The target is the NIF system FeS cluster assembly NifU C-terminal domain-containing protein from an unclassified Porphyromonas.

Target sequence: MNALSFNTENVSEVLSKRVRPLLLQHGGDLELVEVKGKLIRVRFLGSCSSCPSLNDTMERVVQSIVREAFGDDTLQVALRQGVSEDLLQQAKAILRQRKLQP

Starting nanobody, numbered sequentially rather than by an antibody scheme: EVQLVESGGGVVQPGGSLRLSCAASGSIFRILPSAWYRQAPGKQRELVALIKILGTTTSADSVKGRFTISRVNAKDTVYLQMNSLRPEDTALYYCYMDIVTFGREGEYWGQGTLVTVSS

In silico complex, binder last:
Amino acid sequence: MNALSFNTENVSEVLSKRVRPLLLQHGGDLELVEVKGKLIRVRFLGSCSSCPSLNDTMERVVQSIVREAFGDDTLQVALRQGVSEDLLQQAKAILRQRKLQP
Amino acid sequence: EVQLVESGGGVVQPGGSLRLSCAASGSIFRILPSAWYRQAPGKQRELVALIKILGTTTSADSVKGRFTISRVNAKDTVYLQMNSLRPEDTALYYCYMDIVTFGREGEYWGQGTLVTVSS
């Protein structure tokens, strides 16, 4: 087996090299939320974050990729729904404009 | 609707080579694992070779070293290169793909392409 060692650093590397390019082609992105045991939690960003059926689809695609990369079919990928950092920064900017301070 | 179109089968002499192709048509987001299966007369369908989304492959022991699965993602096409063919490789070969479309996933099978190895 030429699988990578399973740890948070290698998970981040796999997501960056193997997953993010696929999402960027479709106007999306992801970020790693946590790695806990066999669970890898990610948050989808951009156009991927706003389509529930695409989110289910992408969760399964990401799971297939990480399972292959680490050679471990027991790995689970789960979606964390939430506000992306970019969206959060946009919301903060709007709130600053409305209040004019801070 | 996603459809798989197989080609490349035919009649070949022992020791010969064939290349099977399987192209997925339709609105496809991503092909996950793809495989070739075969079914000889009177036998159950068996896995011949499998390729995963990152390109990791496995093959049945009976074809290892002779058959190679590959994929060209830009064409949504999976290939089976069959070398050093033997009469026992005679079978109907089926393409299989686990395909993700917009908002849905499904398992798809081709109609089969016949490979006959005889002198």

Every structure and outcome here reflects a computed prediction of the interface, and none comes from a bench measurement.

## Mutant 1: E105D

E105D, in CDR3, comes out ahead of the starting design in the prediction and becomes the incumbent. Binder Glu105 both lies against target Arg60 and forms a salt bridge with it, while Asp105 keeps only the bridge. The shorter acid may hold that pairing with less flexibility.

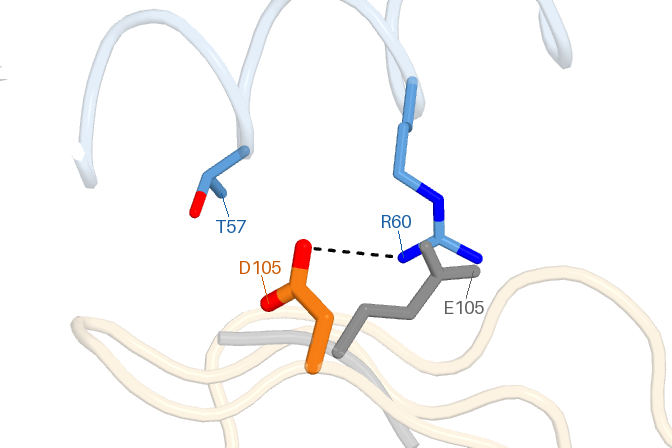
E105D beside target Thr57 and Arg60, with the old side chain gray, the new one orange and target residues blue. Each close-up shows one of several predicted models, with close polar atoms joined by dashes; a bond that most other predictions lack is treated as absent in the text.

## Mutant 2: L54F+F102Y

L54F+F102Y falls far behind in the prediction. In the incumbent, CDR2 Leu54 nestles among target Arg18, Ile65, Glu68 and Ala69, and CDR3 Phe102 meets target His26 and Leu54. The mutant cannot be placed reliably on the target, and neither mutation can be blamed alone.

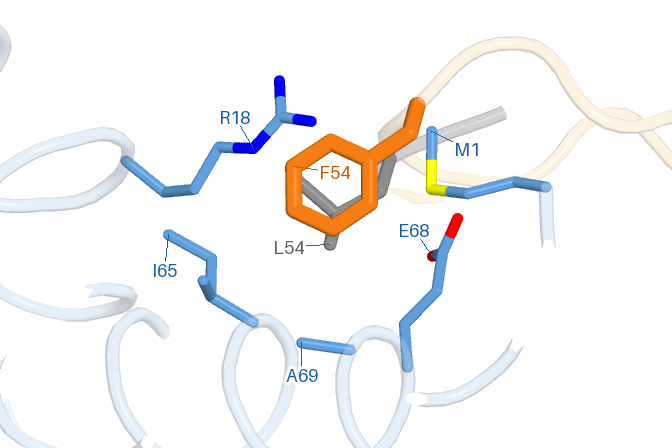
L54F with target Met1, Arg18, Ile65, Glu68 and Ala69.

## Mutant 3: I53Y

The prediction puts I53Y behind the incumbent. In CDR2, Tyr53 retains the contact with target Ile65 and the backbone hydrogen bond to Glu68, but gives up Ser64. Binder Val100 also loses target Thr57, suggesting that the ring shifts the fit in this background.

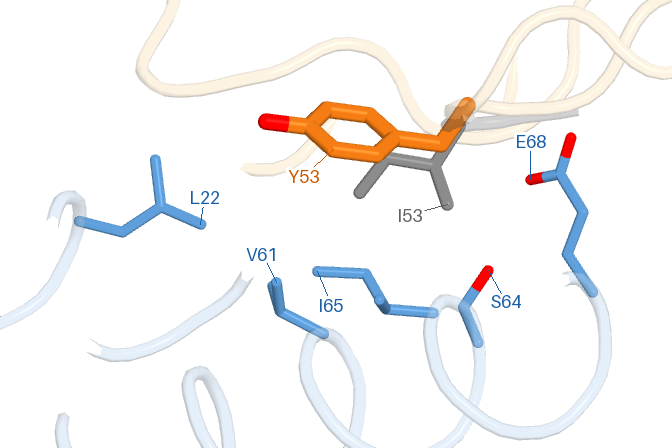
I53Y among target Leu22, Val61, Ser64, Ile65 and Glu68.

## Mutant 4: G103N

G103N comes out far behind. Neither glycine nor asparagine at this CDR3 position touches the target consistently, so contacts do not explain the result. The loop may need a backbone shape that glycine adopts more easily.

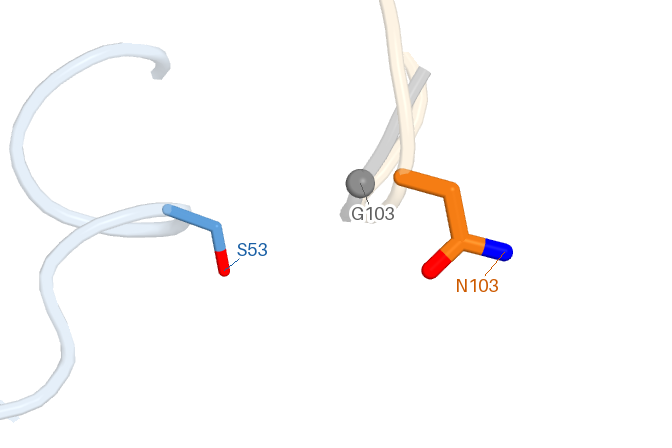
G103N shown with target Ser53.

## Mutant 5: G55N

With G55N, the design drops behind in the prediction. The backbone of this CDR2 residue hydrogen-bonds to target Glu68 both before and after. Asparagine adds no contact and might strain the turn.

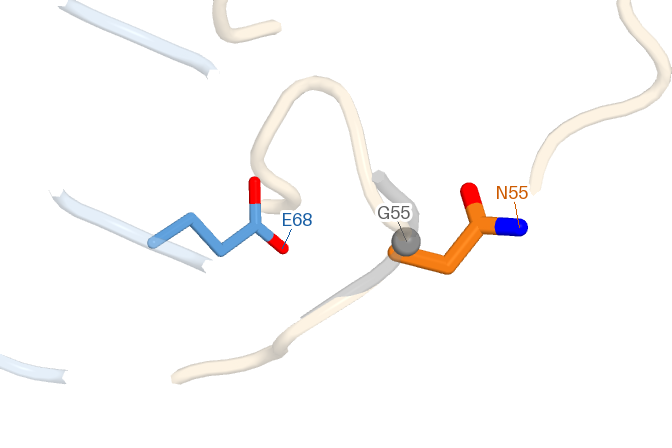
G55N beside target Glu68.

## Mutant 6: F29Y

F29Y, in CDR1, lands behind the incumbent. Binder Phe29 rests against target His26, Met58 and Val61. Tyrosine gains a hydrogen bond to the backbone of target Leu22 but loses Val61, and the polar bond apparently does not repay the lost hydrophobic contact.

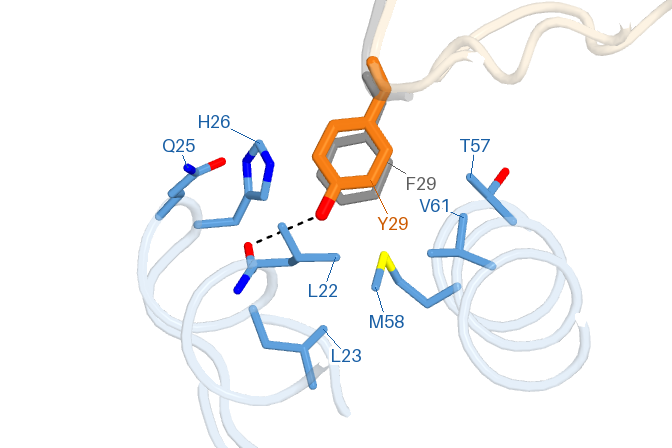
F29Y with nearby target residues, including Leu22, His26, Met58 and Val61.

## Mutant 7: R30I

R30I comes out ahead in the prediction and joins E105D in the incumbent. In CDR1, Arg30 only grazes target Leu22, whereas Ile30 settles against both Leu22 and Val61. A branched hydrocarbon plausibly suits this nonpolar patch better than a long, charged chain, even though binder Ile53 loses target Ser64.

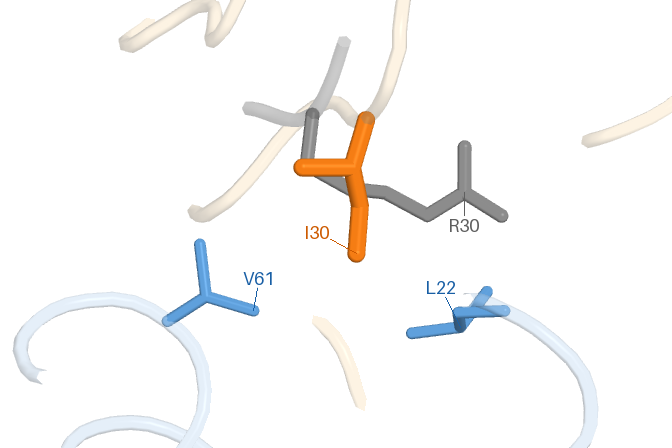
R30I beside target Leu22 and Val61.

## Mutant 8: I30F

I30F falls behind the new incumbent. The ring reaches the same target residues, Leu22 and Val61, but binder Phe102 loses target His26. Extra bulk in CDR1 may disturb the seating of CDR3.

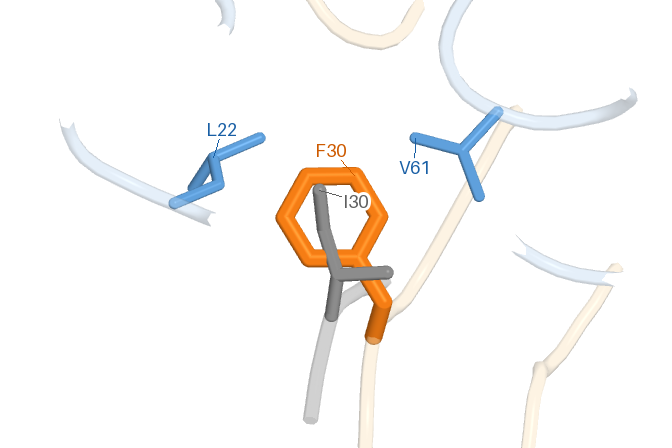
I30F beside target Leu22 and Val61.

## Mutant 9: L32F

The prediction places L32F far behind. CDR1 Leu32 touches target Val61, and phenylalanine spreads onto Arg60 and Ser64 as well. Wider contact need not mean a better fit, as the ring may crowd this target helix.

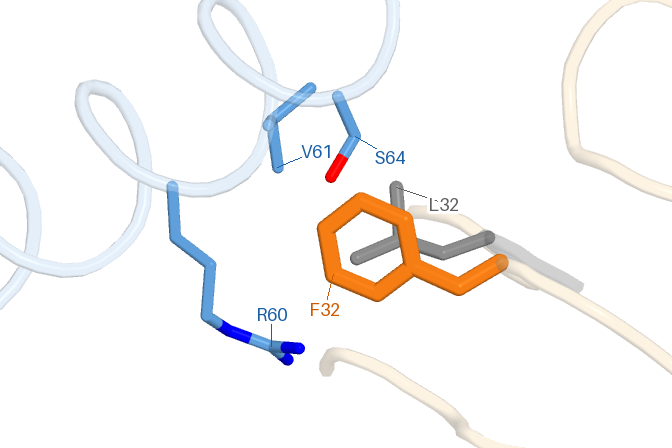
L32F with target Arg60, Val61 and Ser64.

## Mutant 10: D105G

D105G comes out about level, and the incumbent keeps Asp105. Glycine gives up the salt bridge to target Arg60 and makes no lasting contact in its place. That bridge therefore looks dispensable, perhaps because binder Asp98 also pairs with Arg60. The earlier gain from E105D may owe more to removing glutamate's length than to improving the bridge.

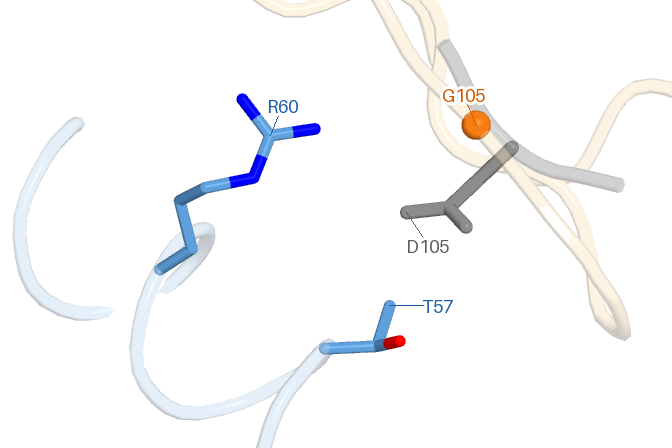
D105G with target Thr57 and Arg60.

## Mutant 11: K52T+D98G

K52T+D98G trails far behind in the prediction. In the incumbent, CDR2 Lys52 lies along target Glu68 and CDR3 Asp98 forms a salt bridge with target Arg60. The mutant has no dependable bound arrangement. Losing charges that complement the target is a plausible cause, but the two effects cannot be separated.

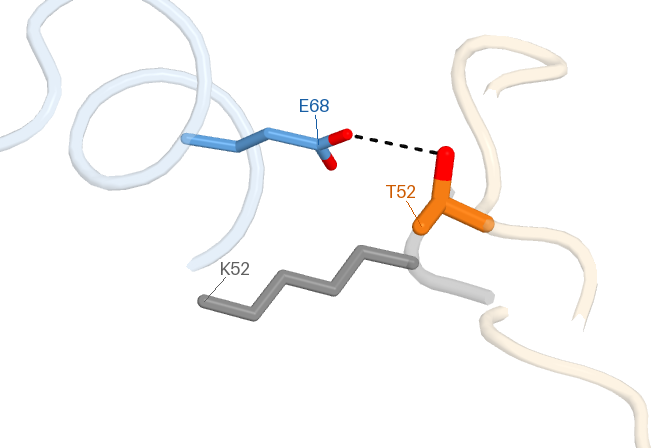
K52T beside target Glu68.

## Mutant 12: I53Y+F102M

I53Y+F102M comes out ahead, and both mutations are carried forward with R30I and E105D. Binder Tyr53 preserves the contact with target Ile65 and the backbone hydrogen bond to Glu68. Binder Phe102 sits against target His26 and Leu54, while Met102 merely brushes target Ser53. Elsewhere, binder Leu32 gains target Ser64.

I53Y alone falls behind in mutant 3, but that design still has Arg30. The difference could come from F102M, from the Ile30 background or from both, so neither new mutation earns separate credit.

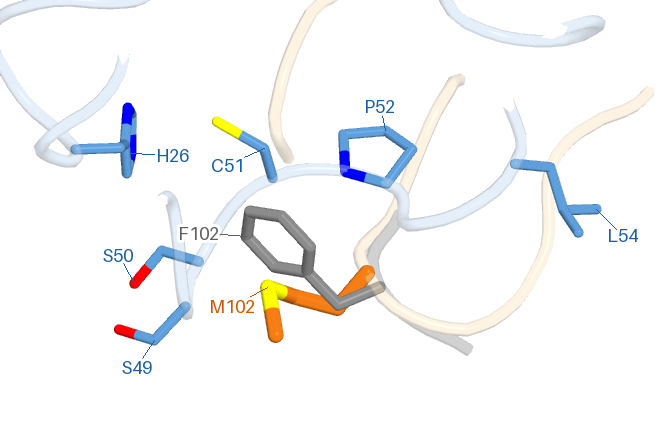
F102M with target His26, Ser49, Ser50, Cys51, Pro52 and Leu54.

## Mutant 13: K52N

K52N leaves the design far behind in the prediction. Asn52 still touches target Glu68, but binder Gly55 and Thr56 lose their backbone hydrogen bonds to it, and the Thr56 side-chain bond goes too. The long, positive lysine probably helps hold Glu68 where CDR2 can surround it.

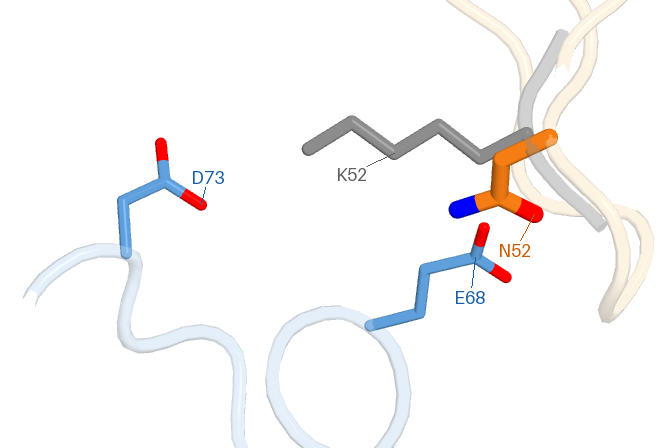
K52N with target Glu68 and Asp73.

## Mutant 14: I30L+Y53N

I30L+Y53N comes out far behind the incumbent. Before the change, binder Ile30 covers target Leu22 and Val61, and binder Tyr53 leans on target Ile65. Afterward, no trustworthy placement emerges. A small polar asparagine may cover Ile65 poorly, though leucine's different branching could also contribute.

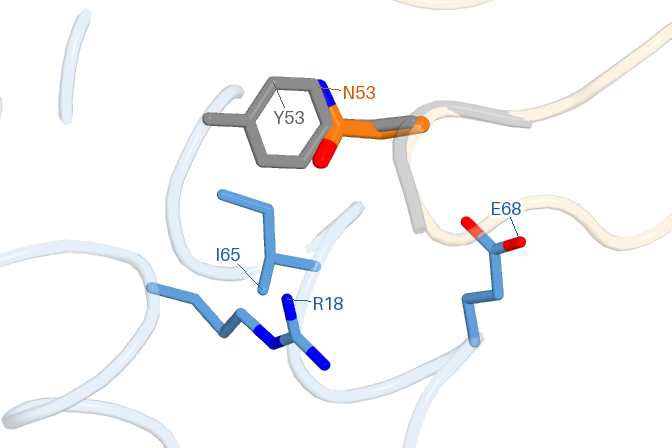
Y53N with target Arg18, Ile65 and Glu68.

## Mutant 15: Y53F+L54V

The pair Y53F+L54V ends up far behind in the prediction. Both original CDR2 residues contact target Ile65 and bond to Glu68 through their backbones. The mutant's position is too uncertain to show its contacts. Valine may be too short, or the tyrosine hydroxyl may matter.

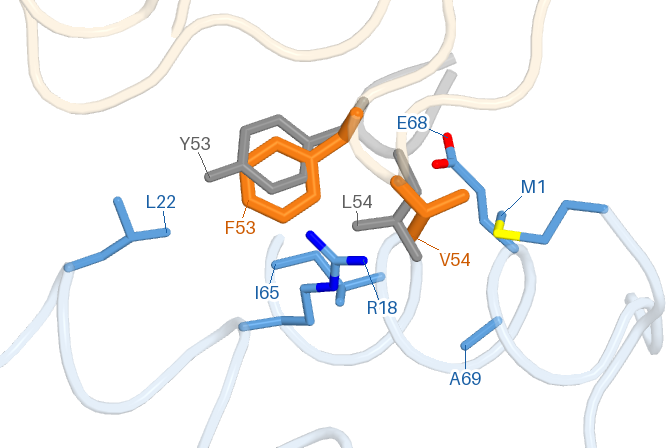
Y53F+L54V among target Met1, Arg18, Leu22, Ile65, Glu68 and Ala69.

## Mutant 16: L54M

L54M falls far behind. Binder Met54 keeps target Arg18, Glu68 and Ala69, along with the backbone hydrogen bond, but trades target Ile65 for Met1. Leucine's forked end seems to fill this site better than an unbranched chain.

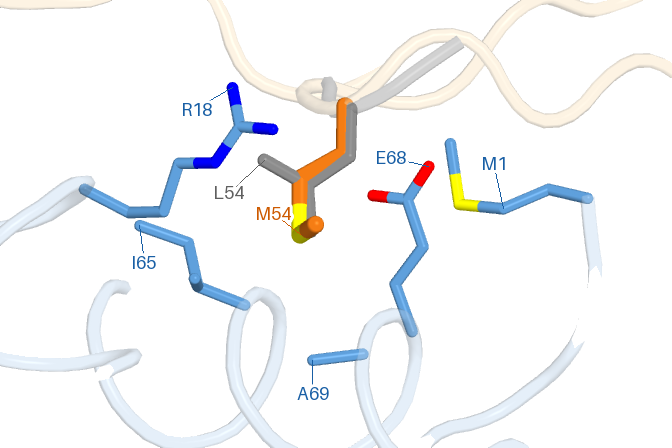
L54M with target Met1, Arg18, Ile65, Glu68 and Ala69.

## Mutant 17: T56V

In the prediction, T56V comes out behind. Valine is close to threonine in shape, and this CDR2 residue still touches target Glu68 and bonds to it through the backbone. The side-chain hydrogen bond disappears with the hydroxyl, which likely accounts for the setback.

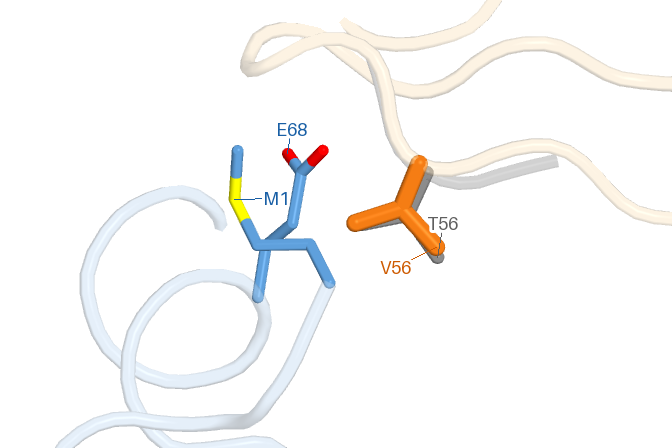
T56V with target Met1 and Glu68.

## Mutant 18: L32F

L32F, now in the design carrying Tyr53 and Met102, comes out far behind. Leucine and phenylalanine both touch target Val61 and Ser64, so the contact partners offer no explanation. A large setback in two backgrounds suggests that the ring is too bulky here.

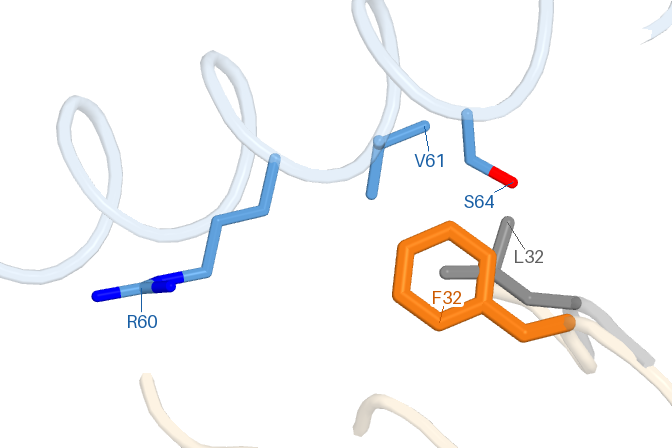
L32F beside target Arg60, Val61 and Ser64.

## The final design

The best design is mutant 12, which carries R30I+I53Y+F102M+E105D. It comes out far ahead of the starting nanobody in the prediction, with moderate confidence in the modelled interface.

Final sequence: EVQLVESGGGVVQPGGSLRLSCAASGSIFIILPSAWYRQAPGKQRELVALIKYLGTTTSADSVKGRFTISRVNAKDTVYLQMNSLRPEDTALYYCYMDIVTMGRDGEYWGQGTLVTVSS

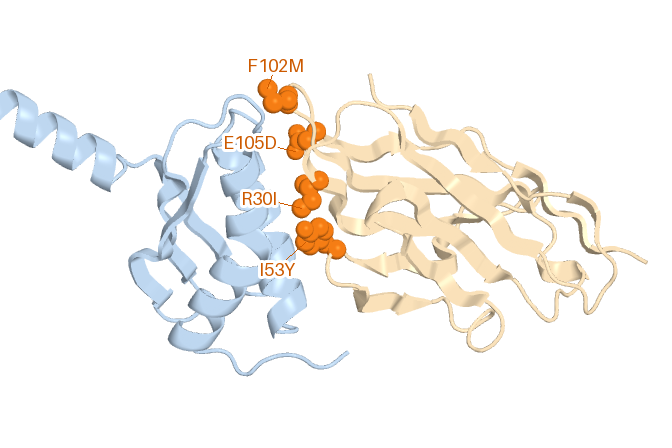
The whole final complex, with the target pale blue, the binder pale orange and side chains that differ from the start as orange spheres.

## What this target wants

The predictions favor a CDR2 that wraps target Glu68 with backbone hydrogen bonds from binder residues 53 to 56. That arrangement does best with a long, positive Lys52, a glycine at 55 and the hydroxyl of Thr56. Binder Leu54 suits the site between target Arg18, Ile65 and Ala69, while binder position 53 covers Ile65 with isoleucine or, in a suitable background, tyrosine.

In CDR1, they favor closely sized hydrophobic side chains: Phe29 against target Leu22, His26 and Met58, Ile30 against target Leu22 and Val61, and Leu32 against target Val61 and Ser64. In CDR3, Val100 meets target Thr57, and Asp98 and Asp105 pair with target Arg60, although the charge at 105 appears optional. Binder Gly103 is worth keeping despite its lack of steady contact.

On the binder, the predictions argue against phenylalanine at 30 or 32, tyrosine at 29, methionine at 54, valine at 56, and asparagine at 52, 55 or 103.